# Fitting a minibinder to a ProQ/FinO surface

The surface covered by this binder is made of several helices and a neighboring loop, with aromatic and aliphatic side chains lying among arginines and lysines. It belongs to a ProQ/FinO family protein from Caballeronia, and the sequence used here may be just one domain of that protein.

Target sequence: MHTIGKLQKRFPLAFPKNPAPKVPLKVGIFEDLMKHAEELKLNEKELRSAIKVWCRGNRYWTCLVQGASRIDLAGEKAGEVSTADAERAVYLETNRLARSAPAPAPKAAEAAE

The starting minibinder, 79 residues long: QNFLENLSEEELKNLKEEVIIEVYFYLKEVGPKPEELSIEAVKESIEEILSDEEEAKYYLSNEELIDEIFDAVEEELSQ

All structures here are computed, as is every verdict on whether a swap helps, hurts or leaves binding alone; nothing is measured.

Most starting contacts come from the binder's first helix, which runs from the target helix bearing R88, Y91 and L92 to the target loop around G28. Each mutant is compared with the parent sequence, meaning the best design so far, and replaces it only by ranking better.

## The first helix and its flanking contacts

The mutant I21W/Y24T is predicted to bind more weakly than the start. In the parent sequence, binder I21 rests against target R88, Y91 and L92, while binder Y24 hydrogen-bonds to target D85 and R88. Tryptophan may crowd the first site and threonine may fall short of the second, but the mutant cannot be placed reliably enough to check.

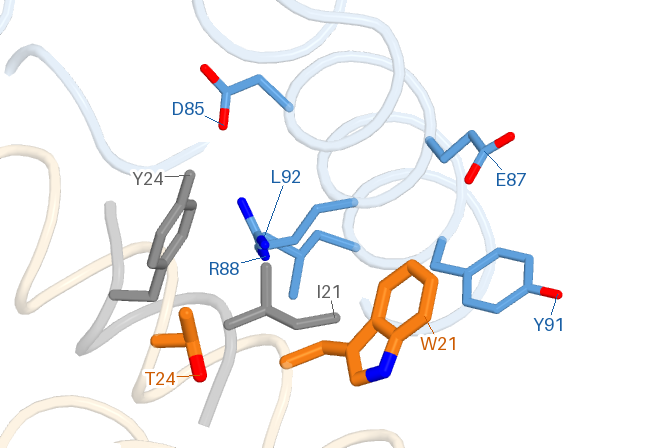
I21W/Y24T near target D85, R88, Y91 and L92, with old side chains in gray, new ones in orange and target residues in blue. The close-ups each come from a single predicted structure, whose polar contacts are dashed; the discussion ignores those that don't recur across predictions.

Y24W/I49D ranks worse. It removes the hydroxyl of binder Y24, beside target D85 and R88, and puts a charge where binder I49 leans on target R56. No dependable arrangement of the complex emerges, so either swap could be responsible.

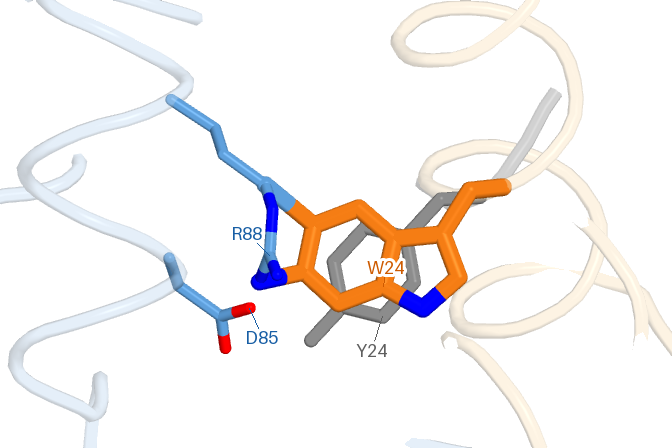
Y24W beside target D85 and R88.

With E18H/K28W, predicted binding is reduced. Binder E18 originally forms a salt bridge with target R99, and binder K28 forms one with target D85. Neither replacement carries the original charge, a plausible cost, although the new contacts are too uncertain to read.

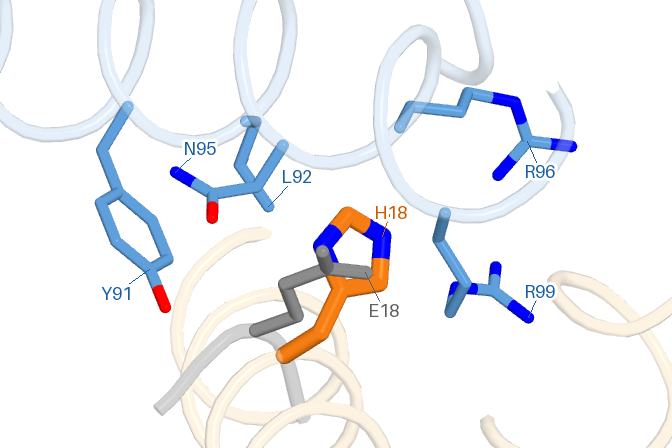
E18H among target L92, N95, R96 and R99.

Q1I/I21D also ranks worse, and its position on the target is unresolved. Binder Q1 has no lasting contact to lose, so suspicion falls on position 21. An aspartate against target Y91 and L92 would have to shed water while offering less nonpolar surface than isoleucine.

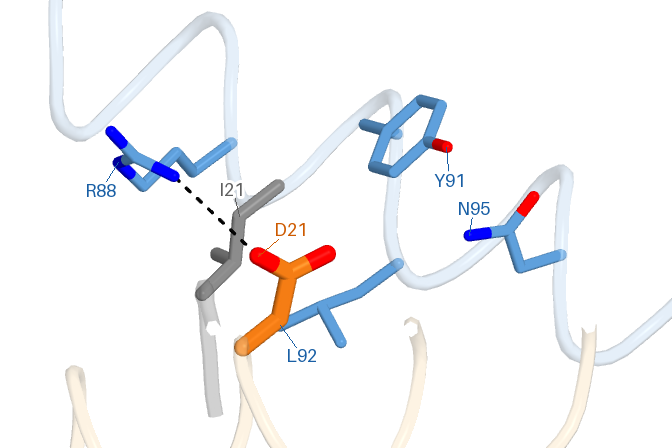
I21D facing target R88, Y91 and L92.

E22P/I49M is predicted to bind more weakly. In the parent sequence, binder E22 pairs with target R56 and R96 and touches target W61 and L92, while binder I49 also meets R56. The mutant gives no trustworthy complex, but proline lacks a backbone NH and may disturb the helix that carries most of the interface.

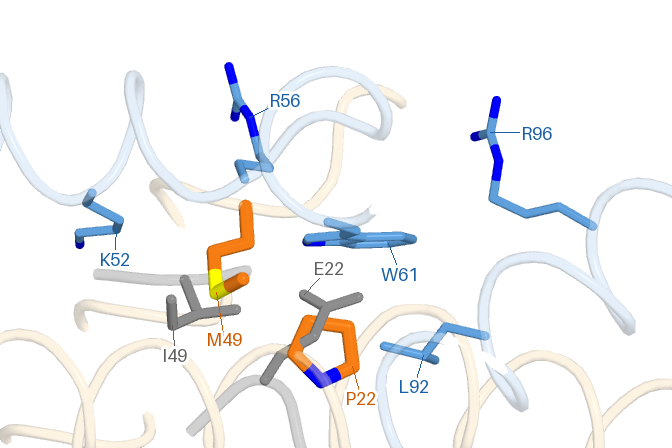
E22P/I49M with target K52, R56, W61, L92 and R96.

L15K/E76D leaves predicted binding about unchanged and is not carried forward. Binder position 15 loses touch with target R99, and the shorter acid at 76 gives up its salt bridge to target R88 while staying near the like-charged target D85. The bridge from binder E29 to target R70 also disappears. These losses do not explain the level result.

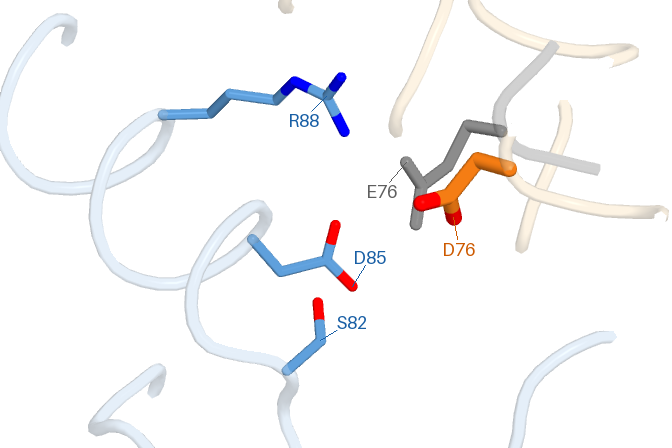
E76D near target S82, D85 and R88.

E18N/E22D ranks worse, so the starting design remains the parent sequence. The original binder glutamates reach target R56, R96 and R99 between them. Neutralizing one and shortening both could weaken those pairings and the contact with target L92, though there is no reliable model to confirm it.

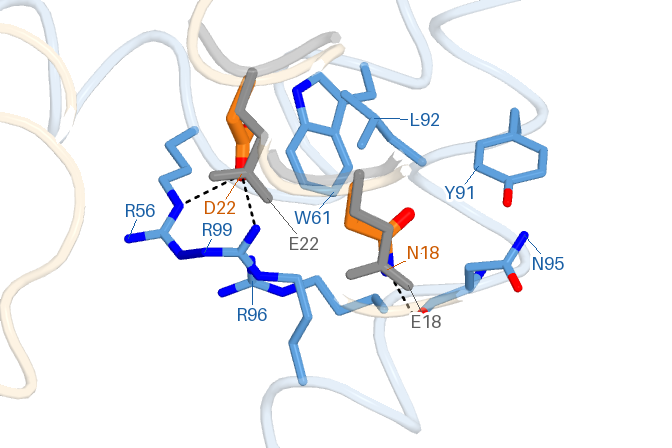
E18N/E22D with target R56, W61, L92, R96 and R99.

## The pocket by the target loop, and the rim

N14I/E29L is predicted to bind more tightly and becomes the parent sequence. Binder E29 had a hydrogen bond to target Y60 and a salt bridge to target R70. Leucine instead nestles among target L25, I29, I51 and C55, and its backbone hydrogen-bonds to the backbone of target I29 and F30. This pocket appears to suit a nonpolar side chain. Binder I14 also settles against target N95 and may share the credit, while binder L15 slips away from target R99.

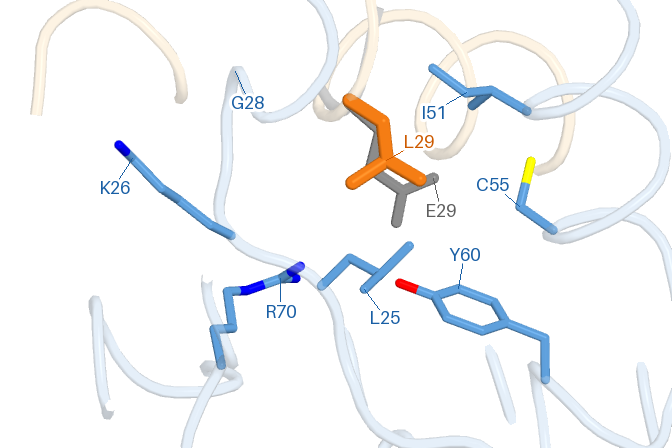
E29L among target L25, I51, C55, Y60 and R70.

Predicted binding falls with I14V/L29D. Valine preserves the contact with target N95, but aspartate only grazes the pocket, and the backbone bonds to target I29 and F30 are gone. Elsewhere, binder F25 loses target W61. The likelier cause is position 29, where a short, charged group replaces a leucine with nonpolar neighbors.

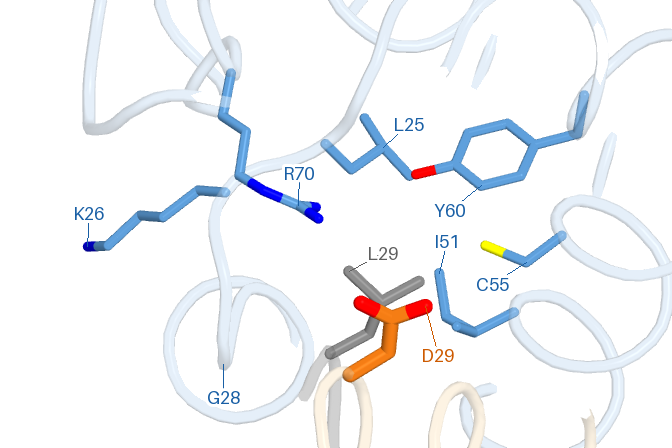
L29D with target L25, G28, I51, C55 and R70.

E17Y/E76D ranks about the same, and the parent sequence stays. Tyrosine at binder position 17 still lies against target Y91, without the glutamate's hydrogen bond. Binder E76 only brushes target R88 in this parent, so there may be little to lose by shortening it, even though the aspartate sits near target D85.

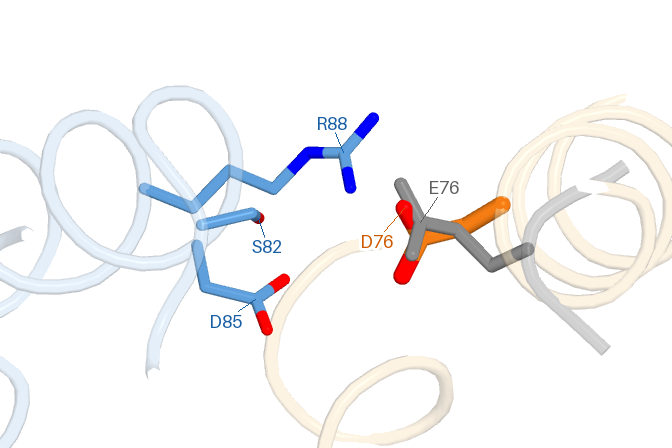
E76D alongside target S82, D85 and R88.

S51E/E76M improves predicted binding, and both swaps are kept. Binder S51, in a loop, had no steady partner, whereas glutamate forms a salt bridge with target R56. Methionine at 76 turns a glancing contact with target R88 into a close one. Either could account for the gain, and together they illustrate two ways to engage arginine: pair with its charge, or lie along its long side chain.

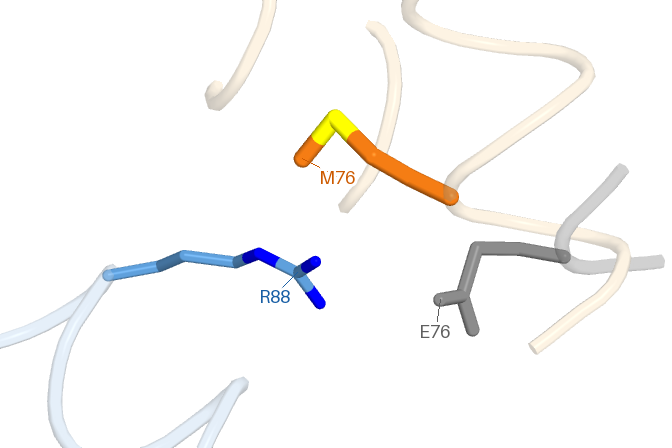
E76M beside target R88, with the old binder laid onto the new pose.

## From the target's I51 patch to its L92 helix

Y26F/V30M ranks better and is carried forward. Binder Y26 touched target K52 and C55; phenylalanine keeps these and adds target R48 and I51. Methionine at 30 retains the valine's contacts with target F30 and I51 and extends to target R48, which also gains a salt bridge from binder E48. Dropping a hydroxyl and lengthening a nearby side chain seem to give a closer nonpolar fit, though their effects are not separated.

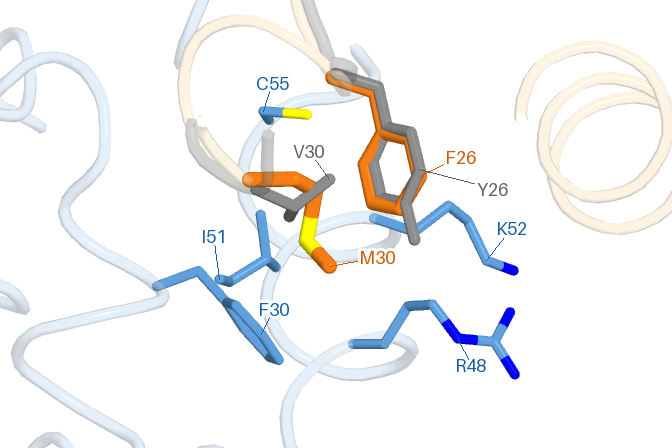
Y26F/V30M against target F30, R48, I51, K52 and C55.

The mutant E22M/K28A/I66L is predicted to bind more tightly and takes over as the parent sequence. Binder M22 gives up the salt bridge to target R56 but stays against target W61 and L92, neighbors that should suit methionine. Binder A28 keeps the backbone bond to target G28, while shedding both the lysine's attraction to target D85 and its close approach to the positive target R70. Binder position 66 has no steady target contact before or after. A design can thus lose salt bridges and still rank better.

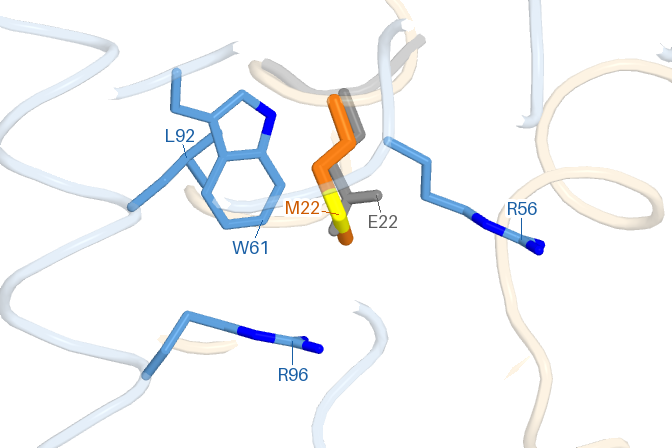
E22M among target R56, W61, L92 and R96.

Predicted binding is improved by I14S/P32V/I49L, and all three swaps stay. Binder S14 trades the isoleucine's contact with target N95 for hydrogen bonds to target Y91 and R99. Binder L49 rests on target K52, which isoleucine only skimmed, while position 32 remains without a steady partner. Target R96 also gains a salt bridge from binder E18 and a contact from binder M22, so the benefit may be spread over several sites.

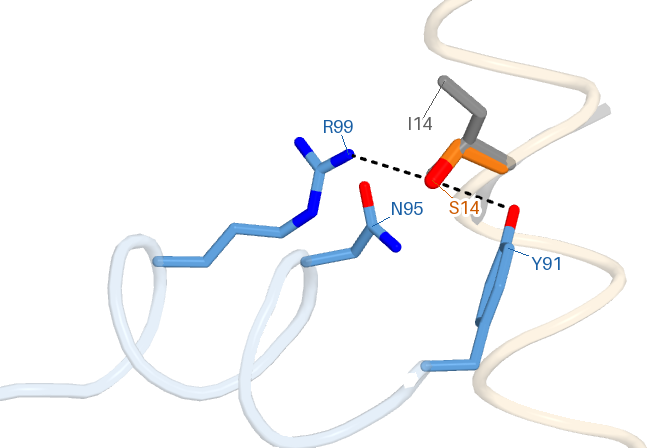
I14S near target Y91, N95 and R99.

## Both ends of the first helix

A28S/L29N/M30V ranks far worse. The backbone bonds from binder positions 28 and 29 survive, but asparagine loses the leucine's contacts with target L25, I29, I51, C55 and Y60. Valine at 30 reaches only target F30, and binder F26 parts from target C55. The large drop suggests that backbone pairing cannot make up for lost nonpolar contact here.

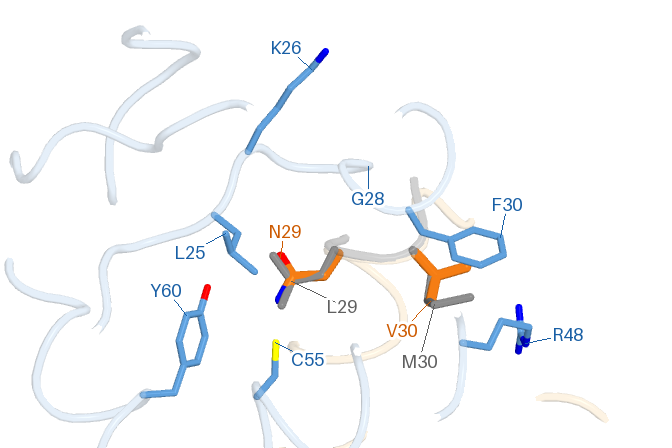
L29N/M30V with target L25, G28, F30, R48, C55 and Y60.

With K13E/E17M, predicted binding is essentially unchanged, and neither swap is kept. Binder position 13 has no steady target contact with either charge. Methionine at 17 touches target Y91 just as glutamate does, and as tyrosine did earlier, which suggests a tolerant position.

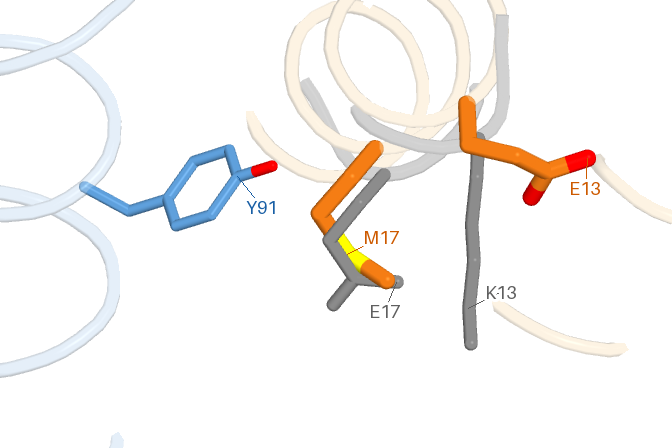
K13E/E17M shown with target Y91.

Y24F/F26Y/L49T is predicted to bind more weakly. Binder F24 still lies against target D85 and R88, but has no hydroxyl for the hydrogen bond to D85. Tyrosine at 26 loses target R48, and threonine at 49 scarcely reaches target K52. Any of these may contribute, and the contacts hint that a ring hydroxyl can be useful at one site and unhelpful at another.

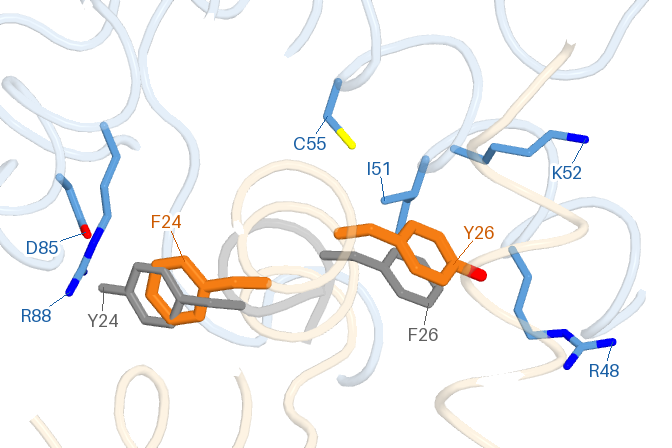
Y24F/F26Y with target R48, I51, K52, C55, D85 and R88.

F26L/L29Q reduces predicted binding. Leucine at binder position 26 keeps only target K52, losing the ring's contacts with target R48, I51 and C55. Glutamine at 29 finds a hydrogen bond to the backbone of target L25, but gives up the leucine's snug fit in the pocket. As with aspartate and asparagine, a polar side chain appears to be a poor substitute.

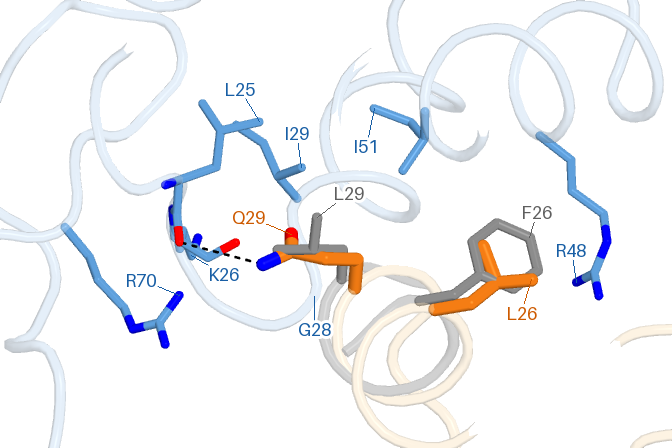
F26L/L29Q near target L25, I29, R48 and I51.

E18M/M30R/E51F ranks worse. Binder M18 and F51 keep their neighbors but lose the salt bridges, to target R96 and R99 and to target R56 respectively. Binder R30 loses target I51 and brings a positive charge close to target R48. All three swaps make the binder less negative against an arginine-rich surface, a likely reason for the decline.

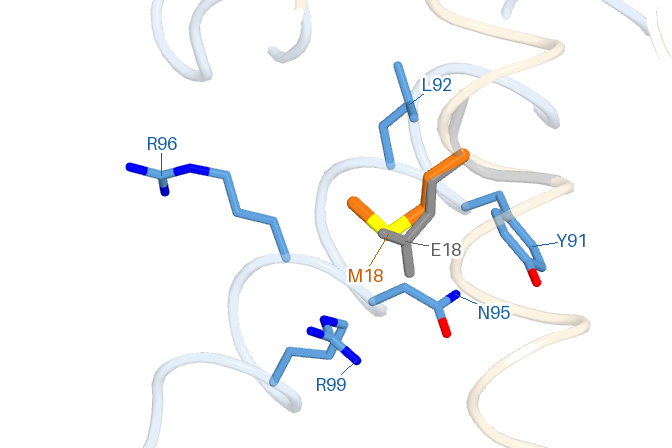
E18M among target Y91, L92, N95, R96 and R99.

## The whole interface

The best design is the parent sequence established by I14S/P32V/I49L. It ranks far better than the start, and its interface is predicted with confidence. Relative to the start, it carries N14S/E22M/Y26F/K28A/E29L/V30M/P32V/I49L/S51E/I66L/E76M.

Its sequence: QNFLENLSEEELKSLKEEVIIMVYFFLALMGVKPEELSIEAVKESIEELLEDEEEAKYYLSNEELLDEIFDAVEEMLSQ

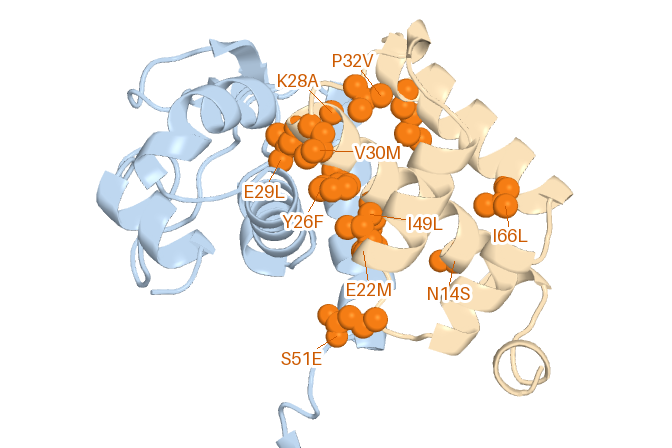
The whole final complex, with the target in pale blue, the binder in pale orange and side chains that differ from the start as orange spheres.

The predictions favor a binder whose first helix offers this target a long, largely nonpolar face. Because every mutant combines swaps, preferences at single positions are inferences. The best supported is leucine at binder position 29, filling the pocket of target L25, I29, I51, C55 and Y60 while its backbone pairs with the target's. Around it, the favored binder residues are phenylalanine at 26, a small alanine at 28 and methionine at 30.

Further along, binder I21, M22 and F25 cover target L92 and its neighbors, although F25 itself is never swapped, and binder Y24 hydrogen-bonds to target D85. At the edges, the predictions favor acids at binder positions 18 and 51 for target R96, R99 and R56, a small hydrogen-bonding residue at 14, and nonpolar side chains at 49 and 76 along target K52 and R88. Binder positions 13 and 17 appear more forgiving.

The changes to avoid, by these predictions, are a polar or charged residue at binder position 29, aspartate or tryptophan at 21, proline within the first helix, loss of the tyrosine at 24 or the phenylalanine at 26, and a positive charge beside target R48.